Student: A phenylalanine stands out on a strand of this target, near a loop proline and a helix rich in charged residues. The protein is an HTH hxlR-type domain-containing protein from a Thermoprotei archaeon, possibly just one domain of it.

The target sequence is: MKREFWRALRVAEPFTASYIYEILLEISKGPKRFVDLKEACPNEKTRSKRLKELLRKQLIKAVVLEDPFNRPRIFYVLTEKGDRVLSALRKLREVCVEKG

The starting antibody Fv is: VH: EVQLQESGPSLVKPSQTLSLTCSVTGDPVSSSRWSWIRKFPGNKLEYMGYISPDGLTNYHPSLKSRISITRDTSKNQHYLQLSSVTTEDTATYYCANFFSDYWGEGTLVTVSA VL: DIVLTQSPATLSVTPGDSVSLSCRASQSVSPALHWYQQKSHESPRLLIKYVSVLESGIPSRFSGSGSGTDFTLSINSVETEDFGMYFCQQNLNHQYTFGGGTKLEIK

A model of the two together, with the target as the first chain:
């Protein structure tokens, strides 16, 4: 019982880490560049770490646009899994703020 | 494989409410975003809105006062309601998934006296 | 609202020709620009997502390019099954709009 609880808690960790909900919410509105996520996660080092975690968990994916005149641009887009996780996080937040 | 099928009346009178059903097979209706799109005579497409996995809706601003998108998870369906219709609402109505891989066959709705 | 303007409205070609279809946005939508094909009596079919990413199962003769406000769908060596309507669509910030379409027809 304690082992199953601790495993469930670790599985949820990247989904409950600070700024994960805010970053997913912004990306759910459409493709975002790194700089577009400044208000969701102001600290650039933290933002980069969170995006790597989201990419590794396949909650988002990177779309690279080539440009013959400029450097390639990287955009983050939501996956179907990411949309389901965002929906679950929204329900979790609703329950946690519910007055009982 | 996801399959979508629209159903509802093909003729609606002006000032009535247009009500359509999208039946979803191959995926739970709660697992994706589902959209309604319509195609007017003359091949103009209009995105009407969507419902997200948690029930949050987003509507085209021009329709916001008249449109409702809802779902029933026990029947695995989602619904479009458009109130106060006029002849300008005559169109083929499609349901589709948000990520655009799957579309229903479409159903023509004519608004006529 | 973000308006998408497609040109030309109709493009008449012979199979084997290479063609380009234009989509111009009233404001920057990159990379939230997608292309659909709709043949007679069929539902729309996604061809290209995010400007240039070819959807699975779509022939490689289709390609997309552009950025900002100007986007192009290219068909290298048009085949008879390619005739029909082509629509661009943007989904930036929940503001989902379609272009007016380009009809690709046999000359």
């Amino acid at each position: 019982m304690k082992r199953e609880f601790w495993r469930a808690l670790r599985v949820a960790e990247p989904f409950t880490a600070s700024y994960i909900y805010e970053i997913l919410l912004e990306i759910s509105k459409g493709p975002k560049r790194f700089v577009d996520l400044k208000e969701a996660c102001p600290n650039e080092k933290t933002r980069s770490k969170r995006l790597k975690e989201l990419l590794r968990k396949q909650l988002i994916k990177a779309v690279v646009l080539e440009d013959p005149f400029n450097r390639p641009r990287i955009f983050y887009v939501l996956t179907e899994k990411g949309d389901r996780v965002l929906s679950a996080l929204r329900k979790l937040r609703e329950v946690c703020v519910e007055k009982g | 494989e996801v399959q979508l099928q629209e159903s509802g009346p093909s003729l609606v009178k002006p000032s009535q409410t247009l009500s359509l059903t999208c039946s979803v097979t191959g995926d739970p209706v709660s697992s994706s975003r589902w959209s309604w799109i319509r195609k007017f005579p003359g091949n103009k497409l209009e995105y009407m809105g969507y419902i997200s996995p948690d029930g949050l809706t987003n509507y085209h601003p021009s329709l916001k006062s008249r449109i409702s998108i809802t779902r029933d998870t026990s029947k695995n369906q989602h619904y479009l309601q458009l109130s106060s219709v006029t002849t300008e609402d005559t169109a083929t109505y499609y349901c589709a998934n948000f990520f655009s891989d799957y579309w229903g066959e479409g159903t023509l709705v004519t608004v006529s006296a | 609202d973000i308006v998408l303007t497609q040109s030309p409205a109709t493009l008449s070609v012979t199979p084997g020709d290479s063609v380009s279809l234009s989509c111009r946005a009233s404001q920057s939508v990159s990379p939230a620009l997608h292309w659909y094909q709709q043949k007679s009596h069929e539902s729309p079919r996604l061809l290209i997502k995010y400007v240039s990413v070819l959807e699975s199962g779509i022939p490689s003769r289709f390609s997309g390019s552009g950025s900002g406000t100007d986007f192009t769908l290219s068909i290298n060596s048009v085949e008879t099954e390619d005739f029909g309507m082509y629509f661009c669509q943007q989904n930036l910030n929940h503001q989902y709009t379609f272009g007016g379409g380009t009809k690709l027809e046999i000359k």

How do they meet?

Tutor: All structures and binding changes here come from computer predictions, not measurements. Numbering is sequential along each chain; H: and L: mark the antibody's heavy and light chains, and unprefixed residues are the target's. The heavy chain faces the helix carrying E80, D83 and R90. The light chain covers the K29–P31 stretch and a strand surface including V63, L65, V77 and that phenylalanine, F75.

Student: What does H:R33K+L:N93G do?

Tutor: It is predicted to diminish binding sharply, and no reliable complex emerges. In the parent sequence, H:R33 in CDR-H1 forms a salt bridge with D83, and L:N93 in CDR-L3 makes a backbone-to-backbone hydrogen bond with K29. Lysine keeps the charge but lacks arginine's broad hydrogen-bonding head, while glycine loosens the backbone. Either could be responsible.

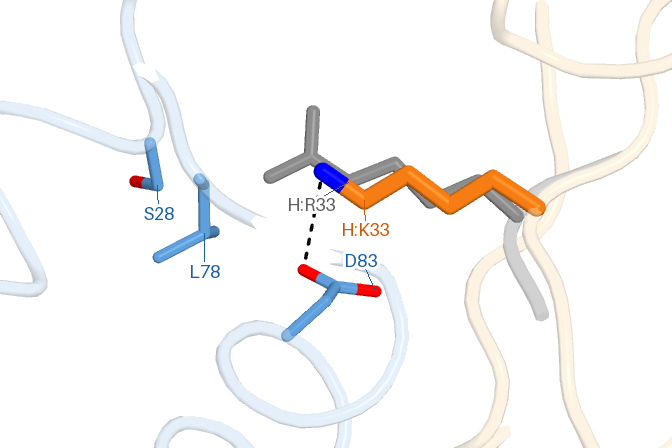
H:R33K is shown with target S28, L78 and D83, the old side chain gray, the new one orange and the target residues blue. Here and below, any dashes link polar atoms that lie close in one sampled model; some don't hold up in repeat predictions, and the text doesn't count them.

Student: And L:S30L+L:N93W?

Tutor: The predicted effect is negative. Position L:30 in CDR-L1 only grazes the target with either side chain. The tryptophan rests against K32, but the K29 backbone bond disappears and L:Y50 loses contact with P31, suggesting that the bulky ring shifts the light chain's fit.

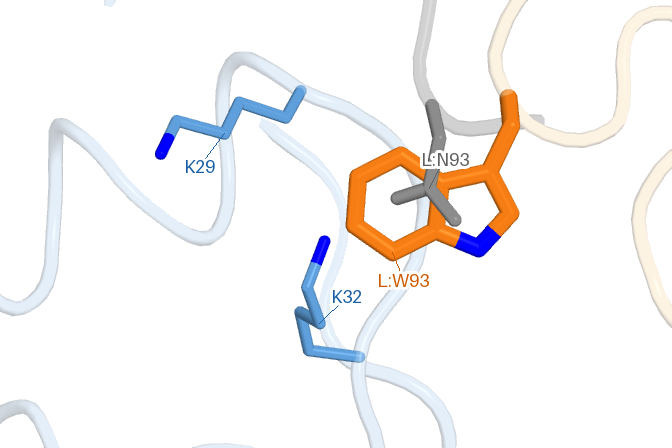
L:N93W appears with target K29 and K32.

Student: What about H:D54Y+L:Y50I?

Tutor: This mutant is predicted to be deleterious. In CDR-H2, tyrosine touches S87 and A88 but gives up the aspartate's salt bridge with R90. In CDR-L2, the shorter isoleucine keeps P31 and V63 but misses V77. Added packing by H:P53 and H:F99 apparently fails to compensate.

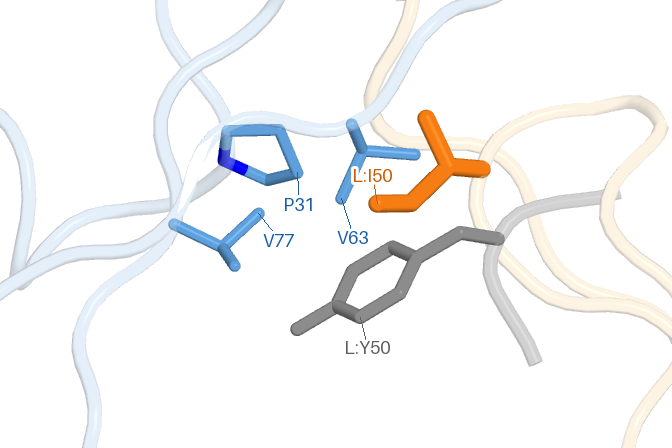
L:Y50I is drawn beside target P31, V63 and V77.

Student: How does H:L56V+L:S52R fare?

Tutor: It is predicted to diminish binding. Valine in CDR-H2 still lies against R90, as leucine does, and arginine in CDR-L2 brushes V64 and L65 where serine brushes L65. Such small contact changes leave the loss unexplained.

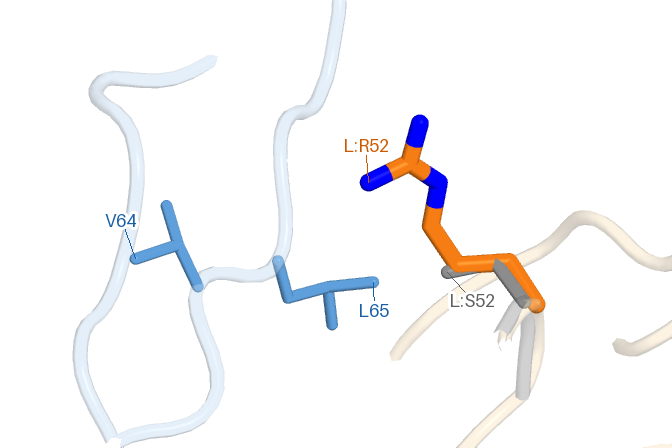
This view shows L:S52R with target V64 and L65.

Student: What happens with L:N91D+L:Q95R?

Tutor: The pair is predicted to boost binding, so it becomes the parent sequence. Both positions are in CDR-L3: L:91 only skims K29 before and after, and L:95 has no lasting target contact. Aspartate may suit the nearby lysine's charge, or the pair may steady the loop, but the contacts establish neither.

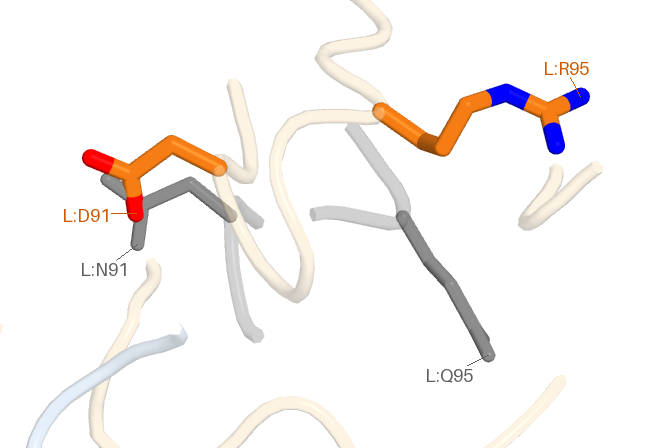
L:N91D and L:Q95R are shown, with no target residue near enough to draw.

Student: And H:D54K+L:P31L?

Tutor: The predicted effect is strongly negative, with no dependable binding orientation. Lysine puts a positive charge where aspartate pairs with R90 and touches K91, so repulsion is plausible. Leucine also replaces the rigid CDR-L1 proline that nestles against the target's P31, L65 and F75.

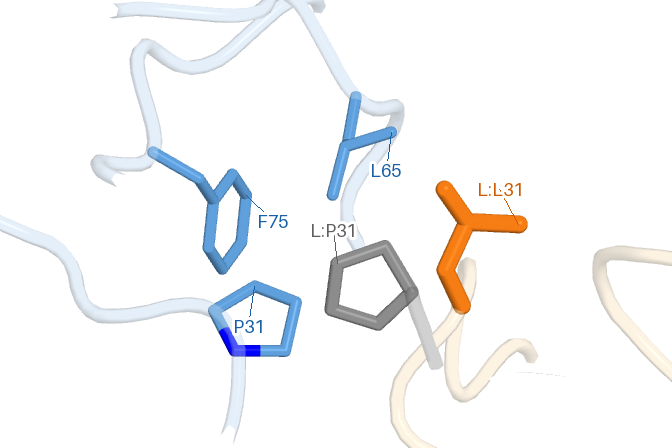
L:P31L appears among target P31, L65 and F75.

Student: What does H:S31A+H:F99K give?

Tutor: It is predicted to be highly deleterious, and the complex becomes uncertain. H:S31 in CDR-H1 has only a glancing contact with R84, whereas H:F99 in CDR-H3 presses against T79 and E80. Losing that ring seems the likelier cause, even though lysine might look suited to an acidic neighbor.

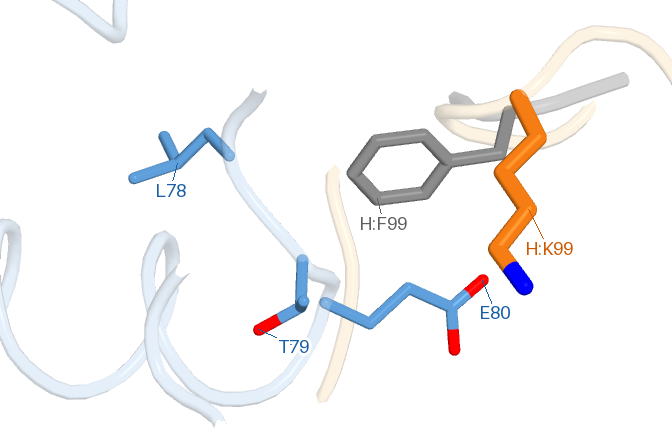
H:F99K is shown against target L78, T79 and E80.

Student: How about H:F98L+L:S52K?

Tutor: These substitutions are predicted to be beneficial, and both join the parent sequence. L:K52 packs against L65, which serine only grazes, probably using its hydrocarbon stem. Position H:98 in CDR-H3 makes no persistent target contact either way, but neighboring H:F99 now reaches D83. Either change could matter, and the earlier mutant with arginine at L:52 cautions against crediting length or charge alone.

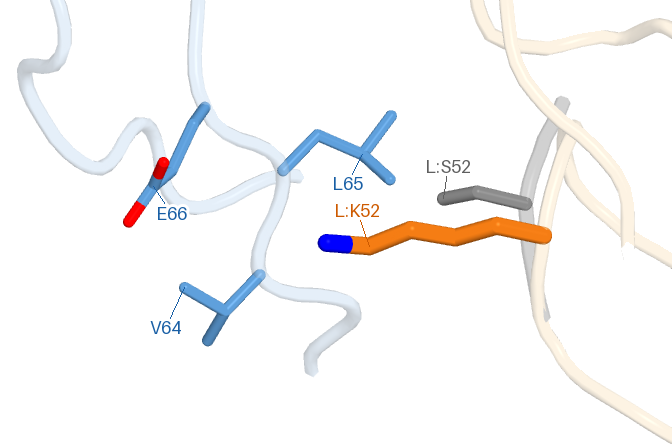
L:S52K is drawn with target V64, L65 and E66.

Student: What about H:S32G+H:F99L?

Tutor: The predicted effect is negative. Glycine removes the hydrogen bond from H:S32 in CDR-H1 to E80. Where phenylalanine spans L78, T79, E80 and D83, leucine reaches only the last two. H:S100 picks up a hydrogen bond to E80, but acidic H:D27 also approaches that glutamate, which may add repulsion.

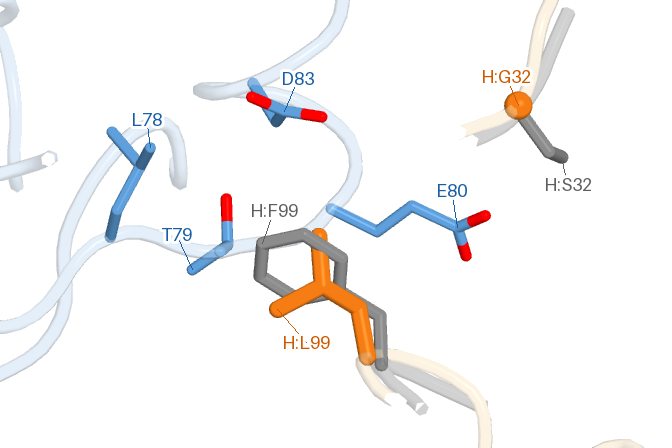
H:F99L and H:S32G appear with target L78, T79, E80 and D83.

Student: And H:F99Y+L:N93R?

Tutor: This pair is predicted to diminish binding. Tyrosine loses L78 while keeping the ring's other contacts. Arginine preserves the backbone bond to K29, and L:H94 gains a hydrogen bond to the S28 backbone. The added hydroxyl may fit poorly, or the positive charge may be unwelcome beside K29.

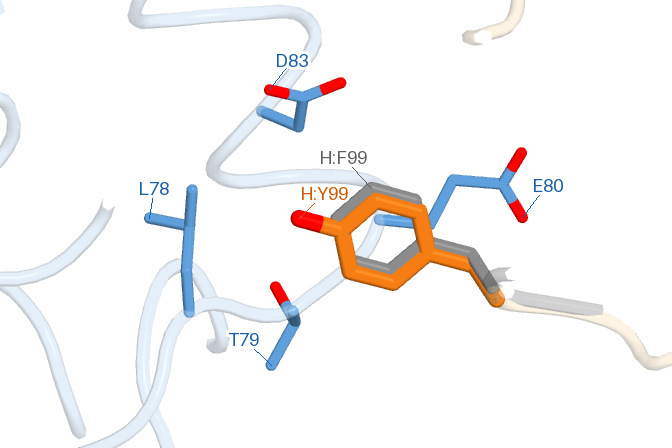
H:F99Y is shown beside target L78, T79, E80 and D83.

Student: What does H:R33D+L:L92P do?

Tutor: It is predicted to be severely deleterious, leaving no trustworthy complex. Aspartate turns the D83 salt bridge into a likely clash of negative charges. L:L92 only brushes K29, G30 and P31, but proline could distort the backbone next to L:N93.

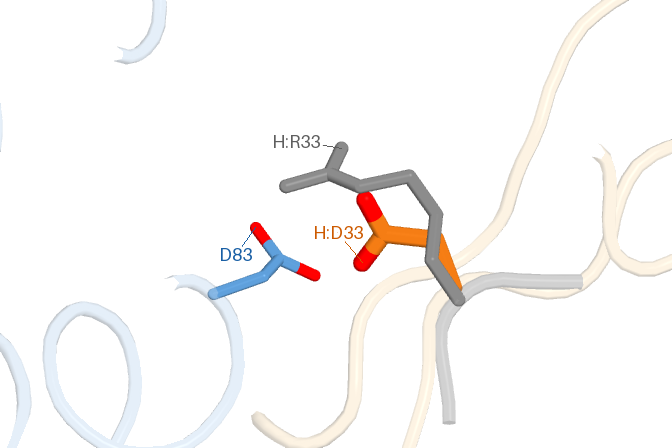
H:R33D, laid onto the parent's pose, is shown with target D83.

Student: How does H:F99W+L:P31I fare?

Tutor: It is predicted to be roughly neutral, so the parent sequence stays. Tryptophan covers the same residues as phenylalanine, and isoleucine keeps P31 and F75 while trading L65 for V63. L:V53 gains V63 and H:P53 loses R84. Both positions seem to tolerate these hydrophobic alternatives, at least together.

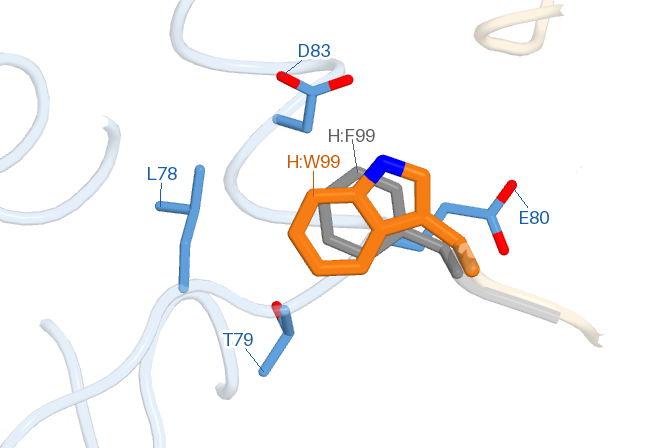
H:F99W is drawn against target L78, T79, E80 and D83.

Student: And H:N97D+H:F99W?

Tutor: The predicted effect is strongly negative, with no convincing placement of the antibody. H:N97 in CDR-H3 hydrogen-bonds to E80, and aspartate swaps its donor amide for a charge that should repel the glutamate. Because tryptophan is tolerated in the previous mutant, suspicion falls mainly on H:N97D.

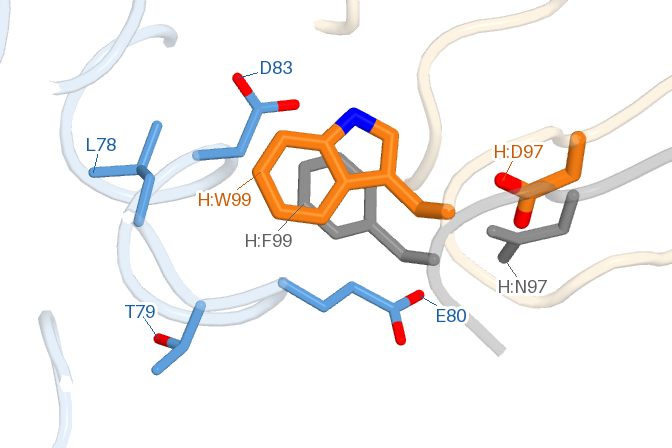
H:F99W and H:N97D appear with target L78, T79, E80 and D83.

Student: What about H:P53A+H:F99D?

Tutor: This mutant is predicted to diminish binding greatly, and its pose is unresolved. Alanine replaces the CDR-H2 proline that rests on R84 and S87. Aspartate removes the aromatic ring and brings negative charge toward E80 and D83, probably a poor match on both counts.

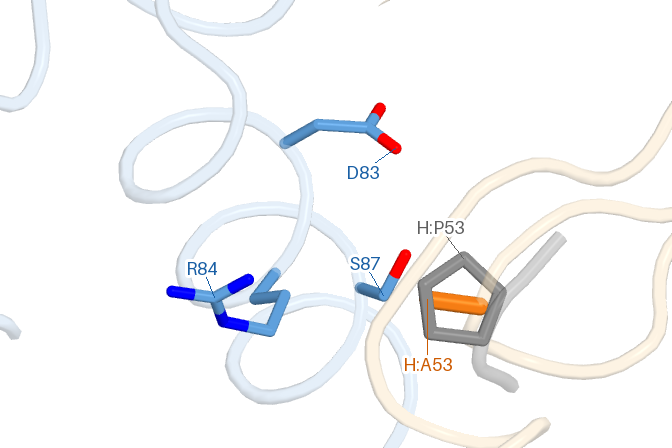
H:P53A, superimposed on the parent's pose, is shown with target D83, R84 and S87.

Student: What happens with H:S31D+L:Y50M?

Tutor: The predicted effect is negligible, and neither substitution is kept. Aspartate sits closer against R84 than serine does, without forming a salt bridge. Flexible methionine keeps tyrosine's contacts with P31, V63 and V77 and adds F75, suggesting that hydrophobic reach matters more here than a ring.

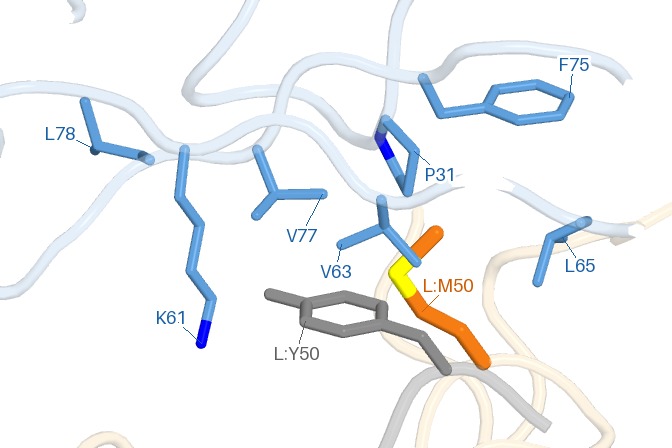
L:Y50M is shown with nearby target residues including P31, V63, F75 and V77.

Student: Which design comes out best?

Tutor: The one carrying H:F98L+L:S52K+L:N91D+L:Q95R. It has a confidently modelled interface and is predicted to bind far better than the start.

Its sequence is: VH: EVQLQESGPSLVKPSQTLSLTCSVTGDPVSSSRWSWIRKFPGNKLEYMGYISPDGLTNYHPSLKSRISITRDTSKNQHYLQLSSVTTEDTATYYCANLFSDYWGEGTLVTVSA VL: DIVLTQSPATLSVTPGDSVSLSCRASQSVSPALHWYQQKSHESPRLLIKYVKVLESGIPSRFSGSGSGTDFTLSINSVETEDFGMYFCQQDLNHRYTFGGGTKLEIK

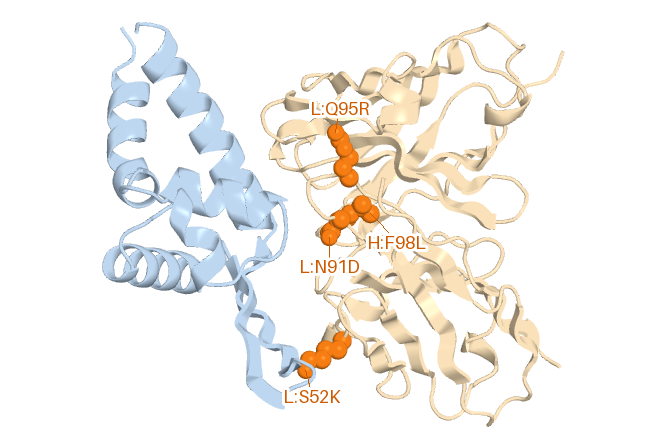
The whole final complex shows the target in pale blue, the binder in pale orange and the side chains that differ from the start as orange spheres.

Student: So what does this target want from a binder?

Tutor: Along the helix, the predictions favor matched polar partners: H:R33 for D83, H:D54 for R90, and the hydrogen-bonding H:S32 and H:N97 for E80. They also favor H:P53 against R84 and S87, and phenylalanine or perhaps tryptophan at H:99, covering L78, T79, E80 and D83.

On the light-chain side, they favor hydrophobic packing from L:31 and L:50 over P31 and the strands, lysine at L:52 against L65, and an intact backbone bond from L:N93 to K29. The gains come from substitutions at the fringe, with these central residues preserved.

Since every mutant pairs two substitutions, individual roles remain inferences. Still, the predictions argue against acids facing E80 or D83, positive charge facing R90, small or charged residues at H:99, and changes likely to disturb the CDR-L3 backbone near K29.